Q: The target is a DUF402 domain-containing protein from the Terrabacteria group.

Target sequence: MELQENQYVYIQSYKHDGSLHRTWAMGYVLEANEKRIVAVTNRTLVSESDGRKWVTREPAICFFYPDKWYNVICMIRKTGIHYYCNLASPSIYDGEAIKNIDYDLDVKVSPTGKTMLLDEDEYEQHAREMAYSKALDRAIHKGLDRLMVDIRLRNSPFEHHEINALYERYLACMELEKKQ

Starting minibinder sequence: MSEKERWIQKALESEDFFIDLQPELFTKNNKLSEEEAKKYDKLLDKVDAAIDKAEEDFTEENRKKVIEAFQELIDYAKKFSDLPLDERIEPLKQ

Here is the predicted structure of the unmutated complex.
């Protein structure tokens, strides 16, 4: 079954060795097409690889791509929009969940555009332990290069008007849901 | 930007740091149990509520309550982090 707008979906992130990294139960789907999936988490239950659970604090608009080696979590805070970008395999929907493989590297973007690359040491450790191939390493770093270009140029989703419009649409959908 | 707006903005930026610190301690470093993460989250709620109160009614008393709420969170967070957490609220003390 194809993923539809206005449904809830599980989101599952894996490690290269096939183990489960993190799960979200669930995201509300705003868009689902051949180019991307856009889902909102809000007060969403997260399960970690060790079984510990927590609930998300802020609304987050999440972007998943079938052809990009990153995904983007856009957190809505009082200070503005904060981006948390994961270097990961392209995402798929398998009829049950949105799935990708996390590749350790993360990029944070502040509301003013300050950008930080995180977890390079973790990447190096996992690349050794899980034997990332040369081709995989190149794909991940090409993904990082593309991500940094998209951030600098403010290509989608790094344009705040788009995020605000999606959040307003989410709120409208939630208002309609309450009336049902 | 007014003195109030600058102070509130600084408080919100400090709160953002501690909001981001929680998943670092819980997820990446695995330093927090579920119960410790819940207590951290409650302490963040106290900070958030204090900031809202100071924005609504910008008095010296309410600004002091923001600093006190942050200090309670910092004192707890120091059990799990070696970062220089006190520095994050220095701008609020003028």
């Amino acid at each position: 079954m194809e993923l539809q707008e206005n449904q809830y979906v599980y989101i599952q992130s894996y490690k290269h060795d096939g183990s489960l990294h993190r799960t979200w139960a669930m995201g509300y789907v705003l868009e689902a097409n051949e180019k991307r999936i856009v889902a909102v988490t809000n007060r969403t239950l997260v399960s970690e690889s060790d079984g510990r659970k927590w609930v998300t604090r802020e609304p987050a608009i999440c972007f998943f791509y079938p052809d990009k080696w990153y995904n983007v979590i856009c957190m809505i805070r009082k200070t503005g929009i904060h981006y948390y970008c994961n270097l990961a395999s392209p995402s798929i929907y398998d009829g049950e969940a949105i799935k990708n493989i996390d590749y350790d590297l993360d990029v944070k973007v502040s509301p003013t555009g300050k950008t930080m690359l995180l977890d390079e040491d973790e990447y190096e450790q996992h690349a050794r332990e899980m034997a990332y191939s040369k081709a995989l390493d190149r794909a991940i770093h090409k993904g990082l290069d593309r991500l940094m270009v998209d951030i600098r140029l403010r290509n989608s989703p790094f344009e705040h008007h788009e995020i605000n419009a999606l959040y307003e649409r989410y709120l409208a959908c939630m208002e309609l849901e309450k009336k049902q | 930007m007014s003195e109030k707006e600058r102070w509130i903005q600084k408080a919100l930026e400090s709160e953002d740091f501690f909001i981001d610190l929680q998943p670092e301690l819980f997820t990446k470093n695995n330093k927090l149990s579920e119960e410790e993460a819940k207590k951290y989250d409650k302490l963040l709620d106290k900070v958030d509520a204090a900031i809202d109160k100071a924005e609504e009614d910008f008095t010296e008393e309410n600004r002091k309550k923001v600093i006190e709420a942050f200090q309670e969170l910092i004192d707890y967070a120091k059990k799990f982090s070696d970062l220089p957490l006190d520095e994050r609220i220095e701008p609020l003390k003028q």

A: Every complex described here is a model, so each binding outcome is a prediction rather than a measurement.

Q: What does Pro23Gln do in the binder's first helix?

A: Pro23 has no steady contact with the target. With glutamine there, computed binding goes down sharply, and the starting design remains the baseline. The variant cannot be placed on the target with confidence, and the contacts do not explain why.

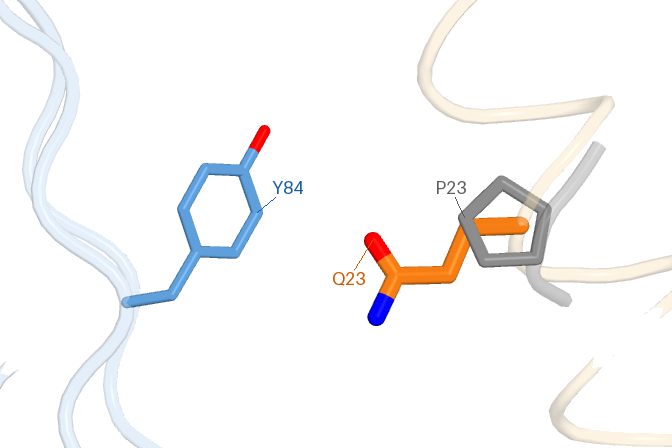
Pro23Gln is shown with target Tyr84, with the old side chain in gray, the new one in orange and the target in blue. In every panel, a dashed line is a polar contact in that particular model; only those that persist from model to model count as bonds in the text.

Q: What about Leu44Phe, in the second helix?

A: Leu44 rests against target Arg57. The variant underperforms the baseline in silico. Phenylalanine still lies against that arginine, whose long side chain offers some nonpolar surface, so the larger, flatter ring probably just fits the spot less well than leucine.

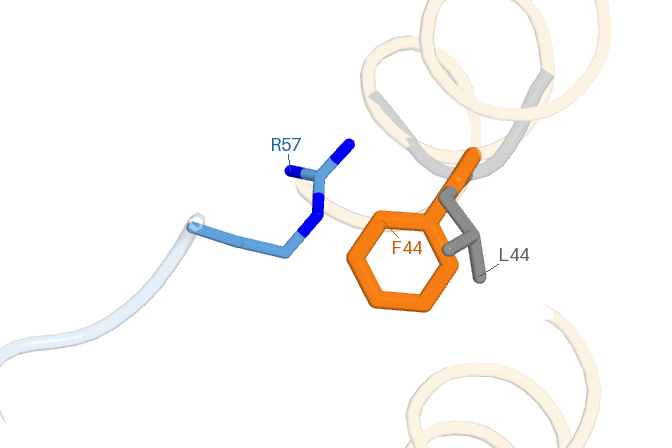
Leu44Phe is shown beside target Arg57.

Q: How does Asp16Asn fare?

A: Asp16, in the binder's first helix, forms a salt bridge with target Arg77, hydrogen bonds to target Thr79 and His82, and sits against that threonine. The mutation is predicted to be harmful. Asparagine keeps only the hydrogen bond to Thr79. It is nearly the same size as aspartate but neutral, so the missing charge is the likely cause.

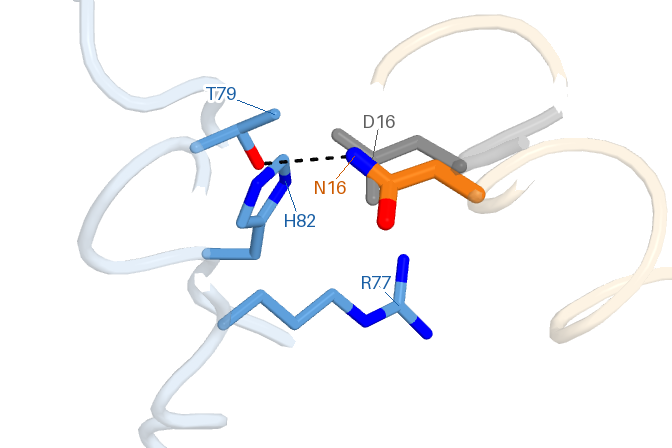
Asp16Asn appears with target Arg77, Thr79 and His82.

Q: And Asp16Tyr at the same position?

A: This puts an aromatic ring where aspartate meets target Arg77, Thr79 and His82. Computed binding goes down steeply, and no reliable bound arrangement emerges. Tyrosine lacks the negative charge and may also be too bulky for this polar cluster.

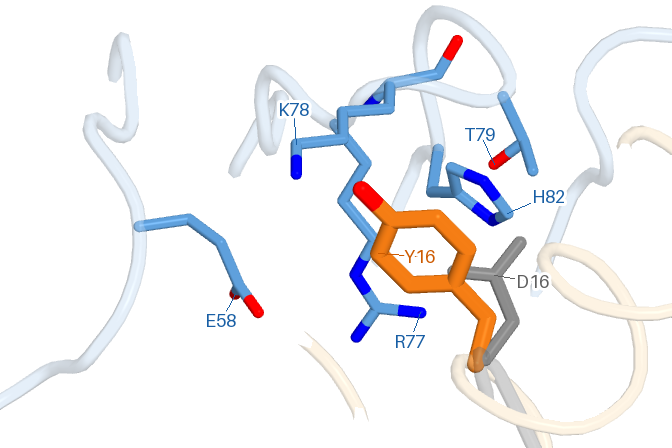
Asp16Tyr is laid onto the baseline's pose, among target Glu58, Arg77, Lys78, Thr79 and His82.

Q: What happens with Leu44Pro?

A: Proline replaces the leucine that leans on target Arg57, and the variant underperforms by a wide margin in silico. Proline only grazes the arginine, and the binder shifts on the target. Binder Asp16 and Lys28 lose their respective salt bridges to target Arg77 and Asp119, while binder Phe26 comes away from target Trp54. Proline cannot donate a backbone hydrogen bond, so it may distort the second helix and disturb distant contacts.

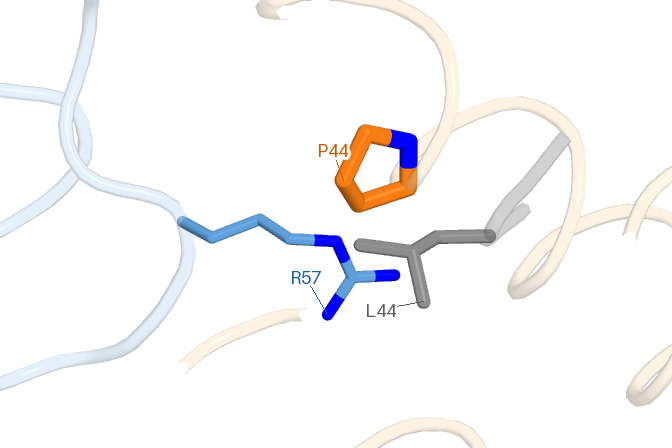
Leu44Pro is drawn with target Arg57.

Q: What is the effect of Asp20Ser?

A: From the binder's first helix, Asp20 makes salt bridges with target Arg77 and Lys108. Serine is predicted to be very harmful. The variant's position on the target becomes uncertain, plausibly because a short, neutral hydroxyl cannot stand in for a carboxylate between positive side chains.

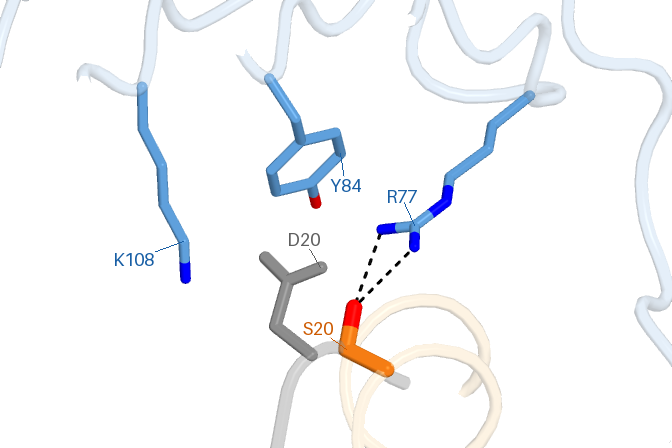
Asp20Ser is shown with target Arg77, Tyr84 and Lys108.

Q: How about Lys28Gln?

A: Lys28, also in the first helix, lies against target Asp119 and forms a salt bridge with it. The mutation is predicted to be harmless, but it brings no gain and is not kept. Glutamine makes no lasting target contact, which suggests that this salt bridge adds little. Charge pairs exposed to water often contribute less than their appearance implies.

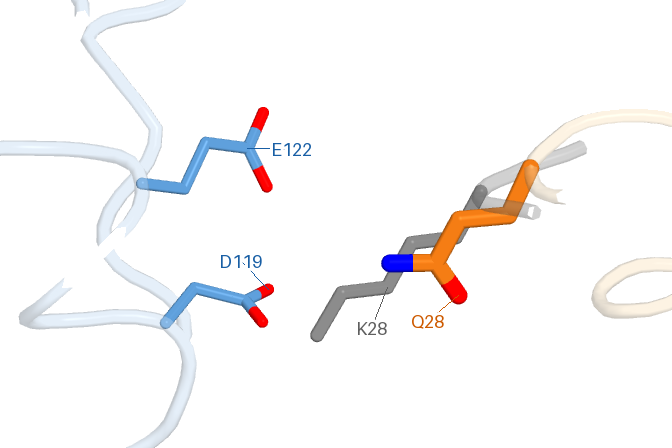
Lys28Gln appears with target Asp119 and Glu122.

Q: What does Asp20Gly do?

A: It removes the side chain that pairs with target Arg77 and Lys108. Computed binding goes far down. Glycine holds no steady contact with the target and may loosen the helix as well. Since serine also fares poorly here, losing the carboxylate is the simplest shared explanation.

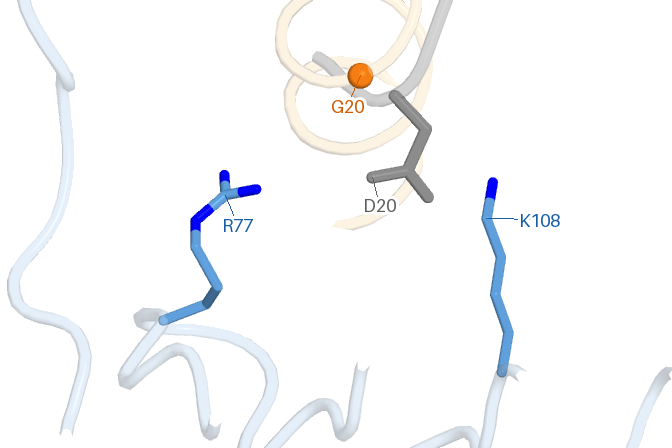
Asp20Gly is drawn with target Arg77 and Lys108.

Q: How does Asp16Glu compare with the baseline?

A: This adds a methylene group to the acid that engages target Arg77, Thr79 and His82. The variant underperforms in silico. Glutamate retains the salt bridge and hydrogen bonds, but elsewhere binder Lys28 parts from target Asp119, and binder Glu34 loses its hydrogen bond to the backbone of target Lys53. Accommodating the longer side chain may strain the rest of the interface, so position 16 seems sensitive to length as well as charge.

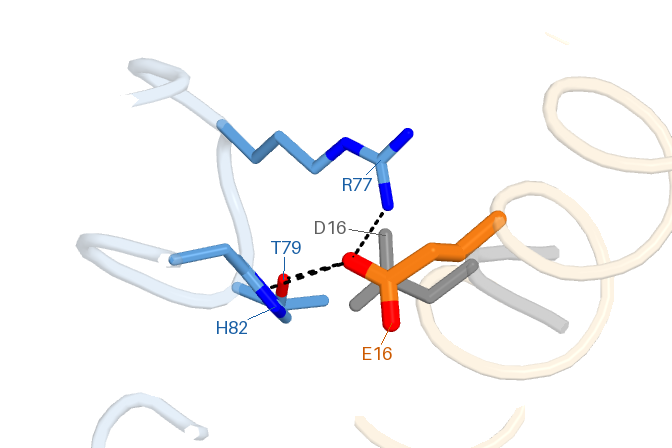
Asp16Glu is shown with target Arg77, Thr79 and His82.

Q: What happens with Leu12His?

A: Leu12, in the first helix, sits against target Lys78. The variant outperforms the starting design in silico and becomes the baseline. Histidine rests on the same lysine, while binder Asp48 loses its salt bridge to it. A polar ring may suit these charged surroundings better than leucine does, though the contacts alone do not account for the gain.

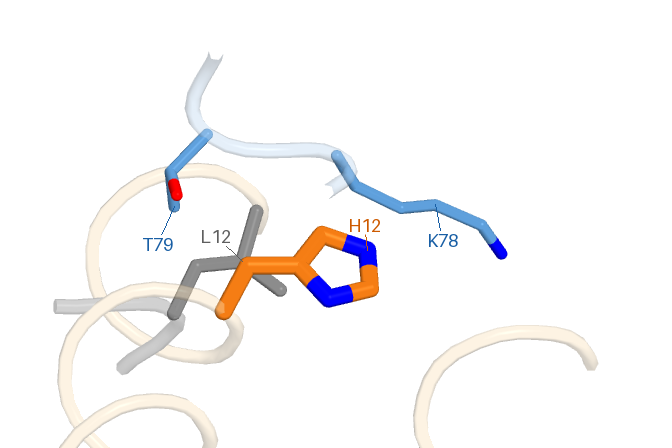
Leu12His appears beside target Lys78 and Thr79.

Q: With His12 carried forward, what does Glu34Ala do?

A: Glu34, in the second helix, lies along target Arg52 and hydrogen bonds to the backbone of target Lys53. The mutation is predicted to be harmful and is left behind. Alanine has no stable contact with the target, presumably because it is too short and has no polar group to offer.

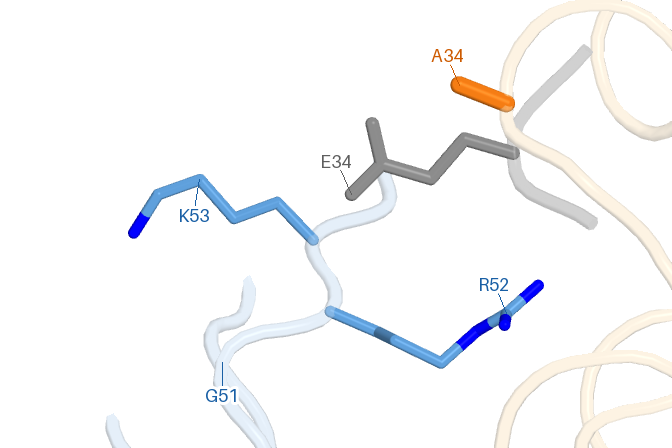
Glu34Ala is drawn with target Gly51, Arg52 and Lys53.

Q: What about Pro23Gln on this baseline?

A: Pro23 again has no steady target contact. This time computed binding goes up, and Leu12His/Pro23Gln becomes the baseline. Glutamine only brushes target Glu58, and binder Asp41 loses a backbone hydrogen bond to target Arg57, so the contacts offer no clear reason.

Glutamine generally suits a helix better than proline, but that cannot be the whole explanation, because the same mutation is predicted to be very harmful in the starting design. The two backgrounds differ only at binder position 12, so the effect appears to depend on His12.

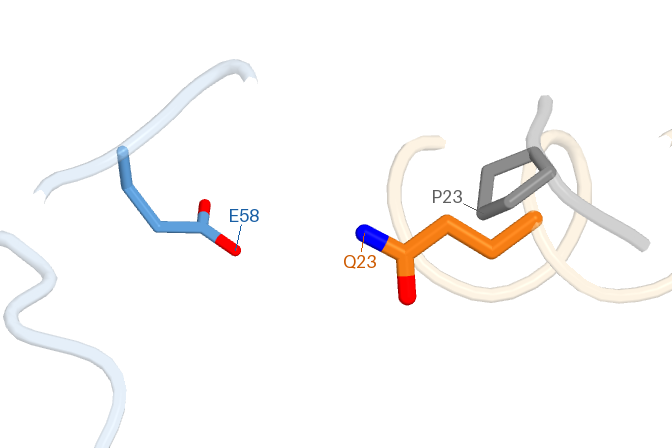
Pro23Gln is shown with target Glu58.

Q: How does Leu44Lys fare?

A: In this baseline, Leu44 nestles against target Arg57 and makes a backbone hydrogen bond to it. The variant underperforms severely in silico, with no dependable placement on the target. Lysine would bring a positive charge next to the arginine, so repulsion and the loss of leucine's nonpolar fit are likely causes.

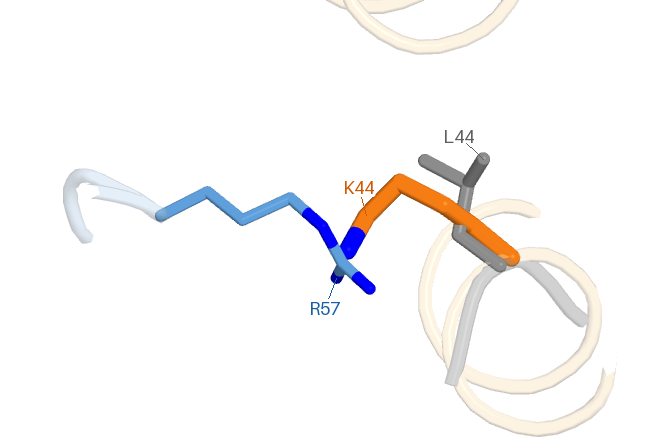
Leu44Lys is laid onto the baseline's pose beside target Arg57.

Q: What is the effect of Gln9Phe?

A: Gln9, in the first helix, makes only glancing contact with target Thr79. Computed binding stays about level, and the baseline is unchanged. Phenylalanine settles against Thr79 and binder Lys28 gains a salt bridge with target Asp106, but binder Asp16 loses its hydrogen bond to target His82. These changes may offset each other, or each may matter little.

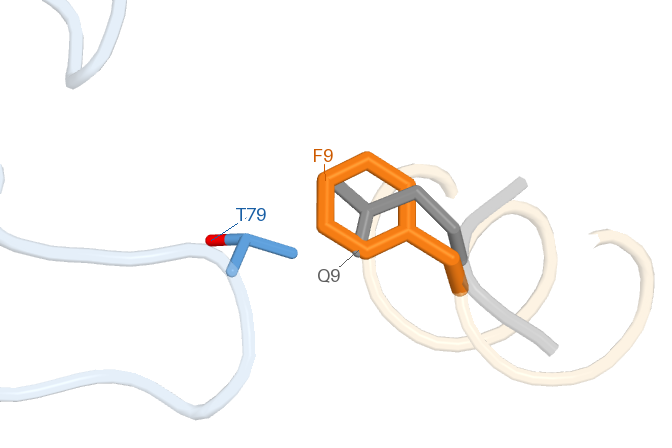
Gln9Phe appears beside target Thr79.

Q: What does Ile19Ser do?

A: Ile19, in the first helix, rests against target Arg57 and Arg77. The mutation is predicted to be harmless, though it offers no advantage and is not kept. Serine just skims target Arg57, Glu58 and Arg77.

Binder Asp16 now leans on target Arg77 instead of Thr79 and comes near the like charge of target Glu58. Binder Asp20 loses its salt bridge to target Lys108, and binder Asp41 gains a backbone hydrogen bond to target Arg57 as binder Leu44 loses its own. The interface seems able to rearrange around the smaller side chain.

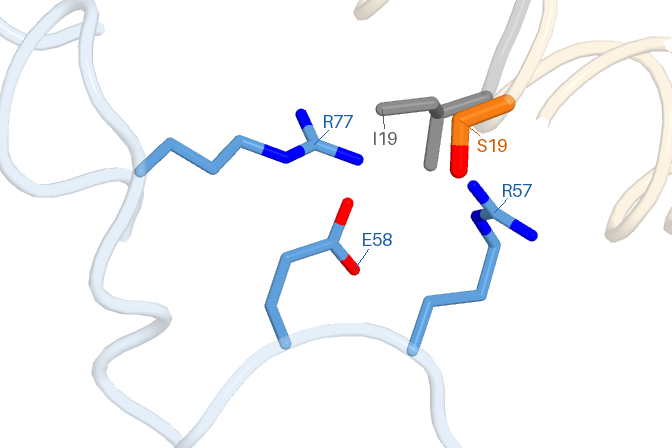
Ile19Ser is drawn with target Arg57, Glu58 and Arg77.

Q: Which design is best overall?

A: Leu12His/Pro23Gln, which far outperforms the starting design in silico and has a confidently predicted interface.

Its sequence is: MSEKERWIQKAHESEDFFIDLQQELFTKNNKLSEEEAKKYDKLLDKVDAAIDKAEEDFTEENRKKVIEAFQELIDYAKKFSDLPLDERIEPLKQ

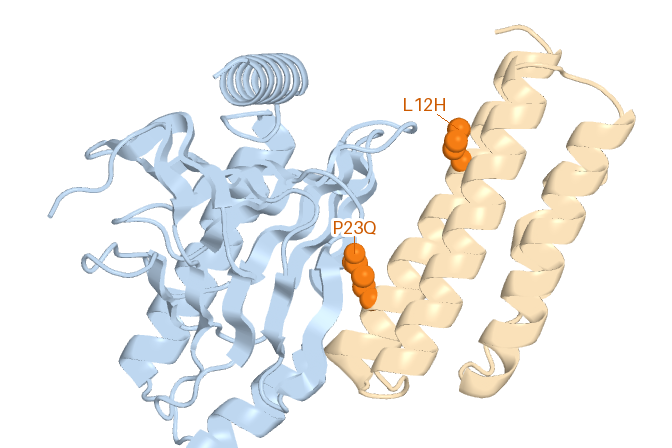
The whole final complex is shown with the target in pale blue, the binder in pale orange, and binder His12 and Gln23 as orange spheres.

Q: What does this target want from a binder?

A: The predictions favor acidic side chains facing the target's basic residues. The clearest cases are binder Asp16, at target Arg77, Thr79 and His82, and binder Asp20, at target Arg77 and Lys108. They also favor leucine at binder position 44 against target Arg57, and glutamate at position 34 reaching target Arg52 and the Lys53 backbone. Histidine is preferred to leucine at binder position 12, beside target Lys78, and glutamine at position 23 is favored only in the design carrying that histidine.

Other contacts in the final model are untested by mutation. Binder Asp41 and Asp45 pair with target Arg57, and binder Asp48 and Asp52 with target Lys78. Binder Phe26, Thr27, Asn30 and Leu32 cover the target's strands around Arg52 and Trp54.

Binder positions 9, 19 and 28 each tolerate the one substitution tried, so a visible contact is not always an important one. The predictions argue against neutralizing or enlarging Asp16, removing the acid at position 20, trimming Glu34 to alanine, and putting an aromatic ring or especially a proline or positive charge at position 44.